# Side-chain swaps in a minibinder against a DUF4298 protein

The target was a DUF4298 domain-containing protein from the TACK group.

Target sequence: MVEVTLKLPGDARRKVLKALREELAKLEGKASRLRDEIRAYEEKYGLDSRELVKLWDKALEHKRALPLPEGADLDLIEWRSLYEIYEALLNDVEELKESIRRLCES

Starting binder: NPPLSPEMREVLMKAGQRVLRLMKERILDAKDDDEEFDRLMGVLRRALKDAFRYLVLIYRQAGGEVDDEAIEELVEEIIEEVRAQ

The predicted pose of the binder on its target:
Amino acid sequence: MVEVTLKLPGDARRKVLKALREELAKLEGKASRLRDEIRAYEEKYGLDSRELVKLWDKALEHKRALPLPEGADLDLIEWRSLYEIYEALLNDVEELKESIRRLCES
Amino acid sequence: NPPLSPEMREVLMKAGQRVLRLMKERILDAKDDDEEFDRLMGVLRRALKDAFRYLVLIYRQAGGEVDDEAIEELVEEIIEEVRAQ
Repeated sequence: MVEVTLKLPGDARRKVLKALREELAKLEGKASRLRDEIRAYEEKYGLDSRELVKLWDKALEHKRALPLPEGADLDLIEWRSLYEIYEALLNDVEELKESIRRLCES
Repeated sequence: NPPLSPEMREVLMKAGQRVLRLMKERILDAKDDDEEFDRLMGVLRRALKDAFRYLVLIYRQAGGEVDDEAIEELVEEIIEEVRAQ
């Protein structure tokens, strides 16, 4: 980002930072709502989501479904998918934080 | 090896719609950002594959048969339908 120093003037830098921070707040709000949904599944089944992932992977590896109450399969699929989507969102949040950090340091 | 039975296809499509619902707002928000849209399709694909593999496991334990390739084809069918909207 140095070259010719196609540098952002101070106004432009502030506008970009403001836009990035607004987007960060939006993503963090979405992440918080997903976390609340995940927590509800964790409470319903008495299981941490990271433990669900381990059991899920073992079930697939050993070709043996989890021993669950009748009707819980769709819940687990939604829960597992929600956790996957949540982790992807957290990666987005981290990348955005890094972009903000870089712009502040230039 | 046979294509997906109508019953299995219906179960998988219902589960797929539940997974898609979780991402629908983000997909709409990304409609004008090709890079973000493509990244979200990657997330959706992985989530669908994980969900479908587990449902197939349950089906096989009940004595059913299903081809892994048919599962992957259904995932891609859903992805293509989302791209067309």

All structures and changes in binding described here were predicted by computation, not measured.

## The binder's second helix and its neighbors

With L55->D, predicted binding weakened. The binder's L55 had rested against target I77, whereas aspartate put a negative charge near target D73. Binder V19 also lost its contact with target S81, and binder R21 its salt bridge to target E78. Trading a nonpolar contact for charge repulsion was the likely cost, and leucine stayed.

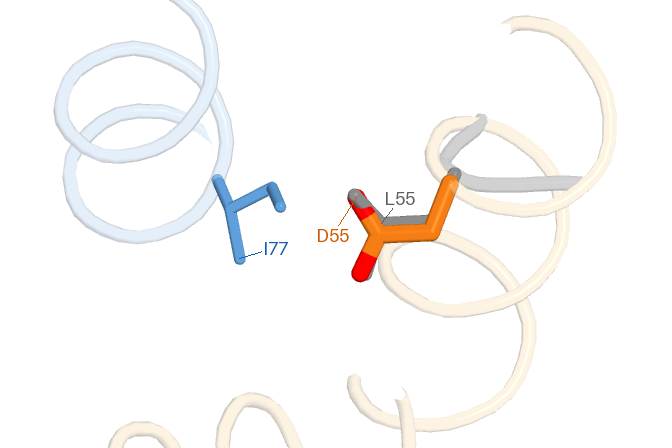
L55->D beside target I77, with the old side chain in gray, the new one in orange and target residues in blue. The close-ups each come from a single predicted structure, whose polar contacts are dashed; the discussion ignores those that don't recur across predictions.

Relative to the best design so far, still the starting one, L57->K was predicted to strongly disfavor complex formation. Binder L57 had nestled among target A59, L60, K63, R64 and A65, where a helix gives way to a loop. The lysine variant could not be placed reliably and was dropped. Its charge probably suited neither the nonpolar surface nor the positive K63 and R64.

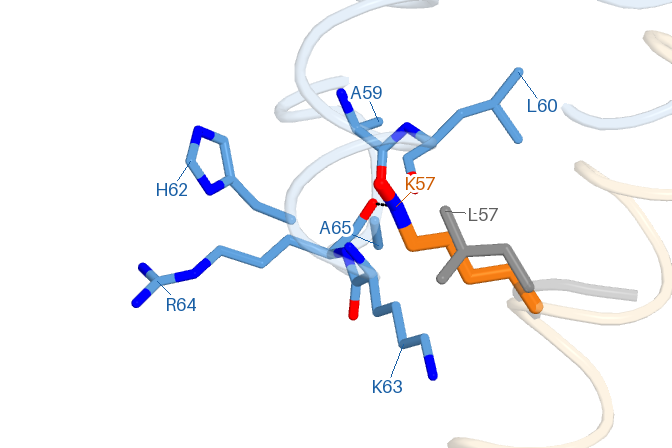
L57->K among target A59, L60, K63, R64 and A65.

The Y54->E variant was predicted to bind far less tightly than the starting design. Binder Y54 had lain against target W56, A65 and I77 while hydrogen-bonding to the backbone of target L66. No dependable arrangement emerged with glutamate, plausibly because it lacks tyrosine's broad ring and hydrogen-donating hydroxyl. Tyrosine was retained.

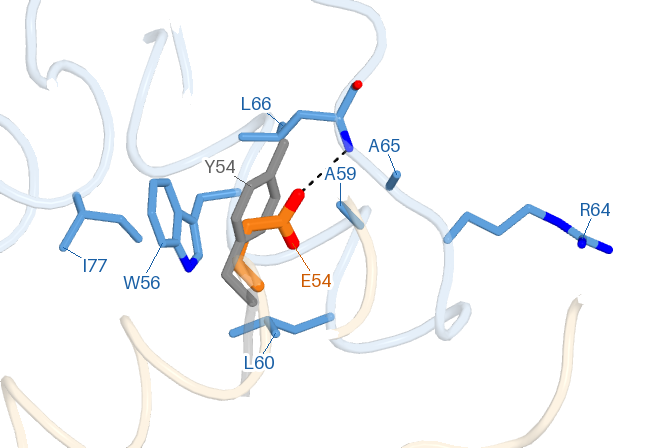
Y54->E with target W56, A65, L66 and I77.

V19->Q/A51->M, compared with the starting design, produced much looser modelled binding. Binder V19, on the first helix, had contacted target S81, while binder A51 only grazed target W56, I77 and S81. The variant gave no trustworthy complex and was discarded. Larger side chains may have crowded the interface, but neither swap could be blamed individually.

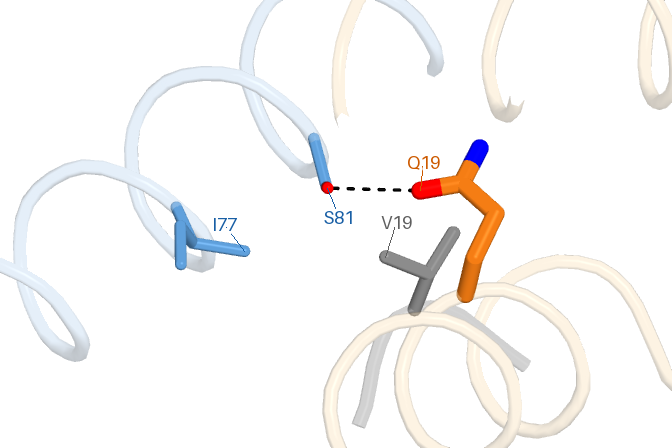
V19->Q near target I77 and S81.

With R53->L, predicted binding held steady. The binder's arginine had leaned on target L60, which leucine scarcely reached. A more hydrophobic residue evidently did not guarantee closer packing, and R53 stayed.

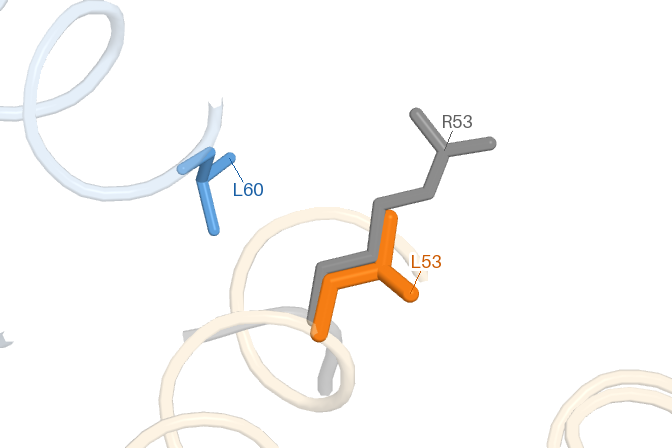
R53->L beside target L60.

Relative to the starting design, L57->I/A62->K was predicted to favor complex formation. Binder I57 kept contact with target L60, K63 and R64, while binder position 62 had no consistent partner before or after. Elsewhere, binder R18 gained a salt bridge to target D75, and binder R26 reached target L89. Binder V43 lost its contacts with target I85 and A88, and binder D50 its bridge to target R80.

Isoleucine preserved the nonpolar character of position 57, but these mixed changes did not reveal which swap helped. Both were carried forward in the new best design so far.

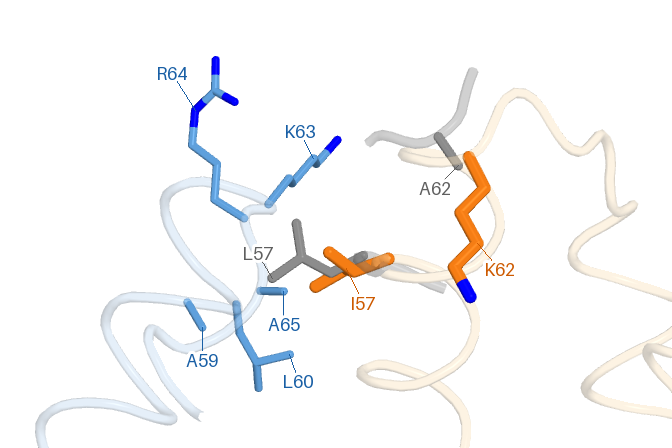
L57->I/A62->K with target A59, L60, K63, R64 and A65.

## Facing the target helix at S81 and I85

The A47->L variant was predicted to bind more tightly than the best design so far. The binder's alanine had only skimmed target S81, E84 and I85, and leucine settled against them. Binder A51 also gained contact with target I77, although binder V19, E25 and R26 lost contacts with target S81, R33 and K30, respectively. Leucine probably filled space that a methyl group had left open, burying more nonpolar surface. The swap was kept.

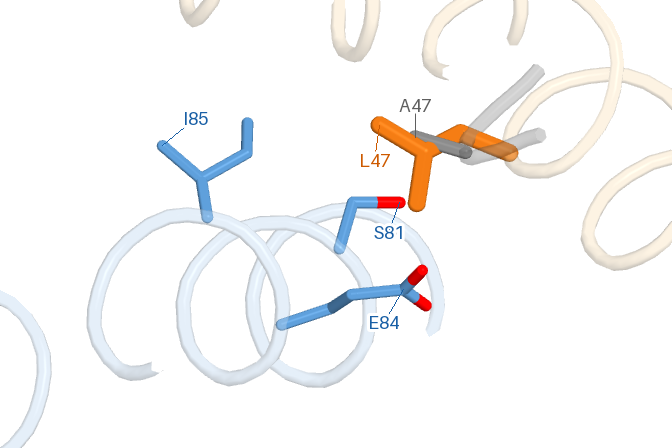
A47->L facing target S81, E84 and I85.

## Around the target loop from K63 to L66

I57->N, compared with the best design so far, produced looser predicted binding. In that design, binder I57 touched target L60, K63, R64 and A65, whereas asparagine retained only K63. Binder Y54 changed partners too, losing target A59, A65 and the hydrogen bond to L66 while gaining I77 and a hydrogen bond to D73. Together with the lysine result, this suggested that position 57 needed a sizable nonpolar side chain, perhaps partly to keep Y54 seated. Isoleucine stayed.

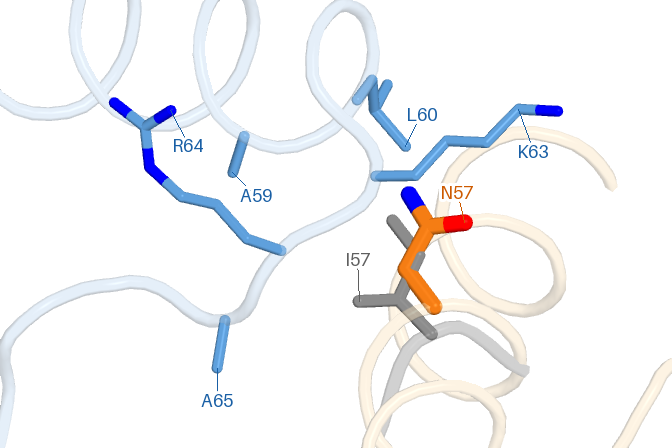
I57->N among target L60, K63, R64 and A65.

With R53->E, computed binding was essentially unchanged. The binder's glutamate maintained contact with target L60 and added a salt bridge to target K63. Surface salt bridges often bring little net gain because water already solvates both charges well, which may have applied here. Neither leucine nor glutamate had made much difference at this position, and R53 remained.

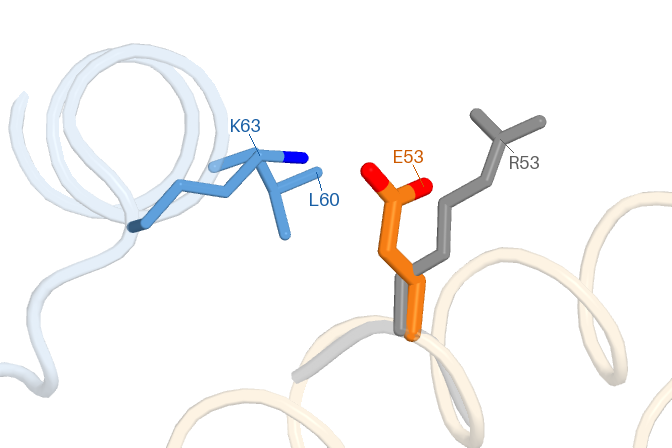
R53->E with target L60 and K63.

Relative to the best design so far, D29->A/I58->A seemed to leave modelled complex formation unaffected. Binder position 29 gave up salt bridges to target K26 and K30. Binder I58 had rested on target D73, whereas alanine merely brushed D73 and A65. These contacts appeared dispensable, though opposing effects of the two swaps could not be excluded. Neither swap was adopted.

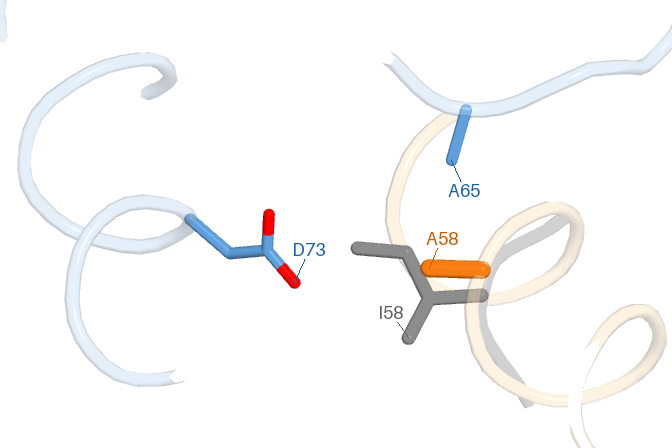
I58->A near target A65 and D73.

The Q61->K variant was expected to bind less tightly than the best design so far. Binder Q61 had hydrogen-bonded to the backbone of target A65, while lysine found no lasting partner. Binder I57 also lost target A65, and binder R18 lost target L74 and D75. The neutral amide probably suited this loop better than another positive charge near target K63 and R64, so glutamine stayed.

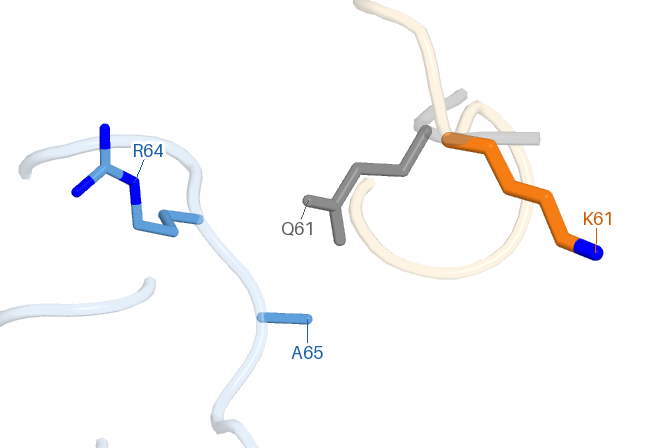
Q61->K beside target R64 and A65.

Y54->D, compared with the best design so far, gave looser predicted binding. The binder's aspartate hydrogen-bonded to target W56 and touched W56 and L60, but lost tyrosine's contacts with target A59, A65 and the L66 backbone. Binder I58 picked up target W56 and A59, while binder I57 lost target R64 and A65, and binder L47 lost target S81.

Both acidic replacements had now fared worse than tyrosine, suggesting that its ring and its reach to the loop backbone were hard to replace. Y54 was kept.

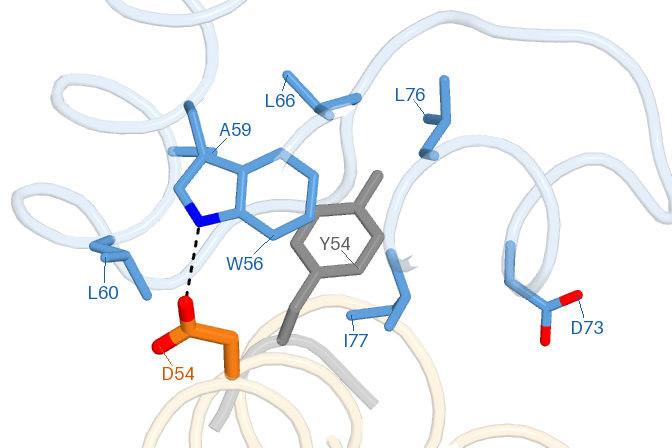
Y54->D with target W56, A59, L60 and L66.

## Around target E84, L89 and K30

With D50->N, predicted binding held steady. Binder D50 had sat near the negative charge of target E84, and asparagine made only glancing contact with target W56, L60, R80 and E84. Any repulsion it relieved was apparently minor, and D50 remained.

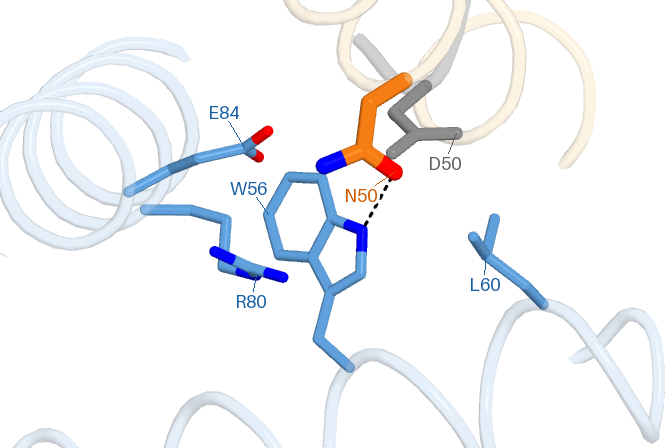
D50->N among target W56, L60, R80 and E84.

Relative to the best design so far, R26->F was predicted to favor complex formation. On the binder's first helix, R26 had formed a salt bridge with target D92. Phenylalanine instead lay against target K30, I85 and L89. The gain could have come from covering nonpolar surface or from removing a positive charge near K30, and this variant alone could not separate the two. F26 was carried forward.

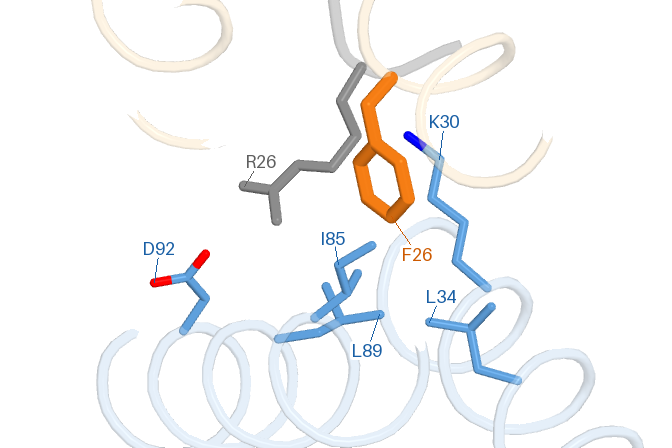
R26->F with target K30, I85, L89 and D92.

The R46->A variant was predicted to bind about as tightly as the best design so far. Binder R46, on the second helix, had formed a salt bridge with target E84, and alanine made no persistent contact. As at position 53, a charge pair appeared to contribute little. The swap was not kept.

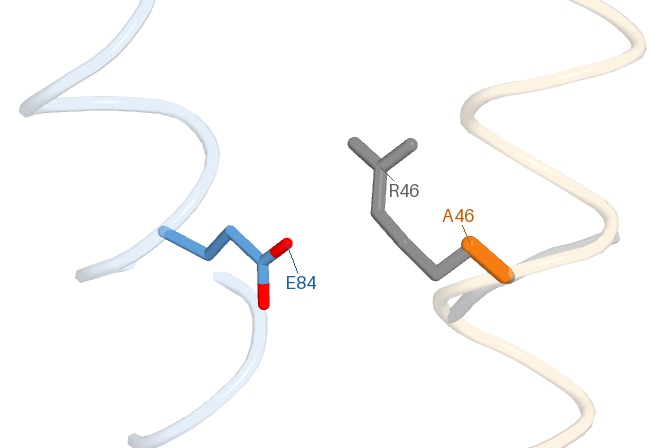
R46->A beside target E84.

F26->N, compared with the best design so far, produced roughly equivalent predicted binding. The binder's asparagine lost the ring's packing against target I85 and L89 and only grazed target K30. Packing alone therefore did not explain the earlier gain at position 26. Removal of arginine was the inference that fitted both variants, although asparagine was never compared with it directly. F26 stayed.

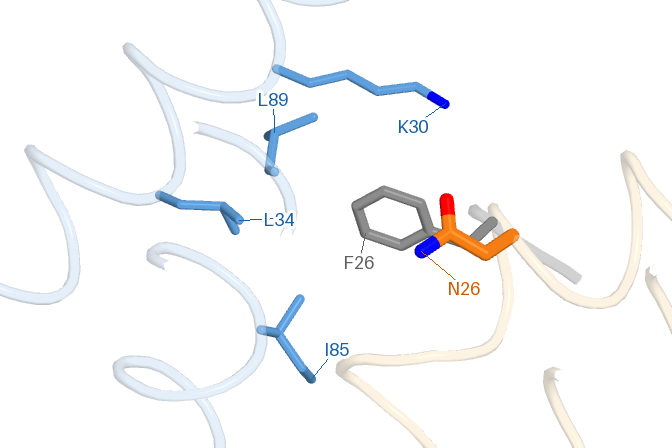
F26->N near target K30, L34, I85 and L89.

## The interface as a whole

The best design overall carried R26->F/A47->L/L57->I/A62->K and was predicted, with a confidently modelled interface, to bind far better than the starting design.

Final binder: NPPLSPEMREVLMKAGQRVLRLMKEFILDAKDDDEEFDRLMGVLRRLLKDAFRYLVIIYRQKGGEVDDEAIEELVEEIIEEVRAQ

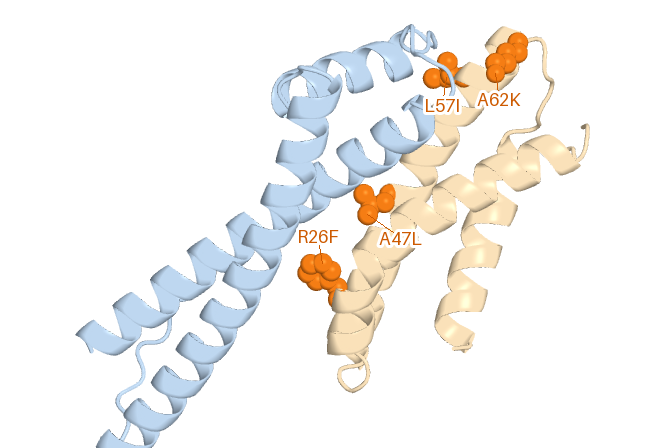
The whole final complex, with the target in pale blue, the binder in pale orange and side chains that differ from the start as orange spheres.

The predictions favored a close fit to the target's K63 to L66 loop and the nearby W56, L60 and I77. On the binder, that meant tyrosine at 54 for packing and a backbone hydrogen bond, leucine at 55, a branched nonpolar residue at 57, and glutamine at 61 to bond with the loop backbone. They also favored leucine over alanine at binder position 47, against target S81, E84 and I85. At binder position 26 they preferred an uncharged residue, with phenylalanine and asparagine faring alike.

Binder positions 46, 50 and 53 tolerated the swaps tried, as did 29 and 58 together, so adjusting those surface contacts offered little. Binder R18, R21 and L22 contacted the target around E78 but were never varied, and the contribution of binder K62 was never isolated.

The binder changes to avoid, according to the predictions, were acidic residues at 54 or 55, lysine or asparagine at 57, lysine at 61, and glutamine at 19 combined with methionine at 51.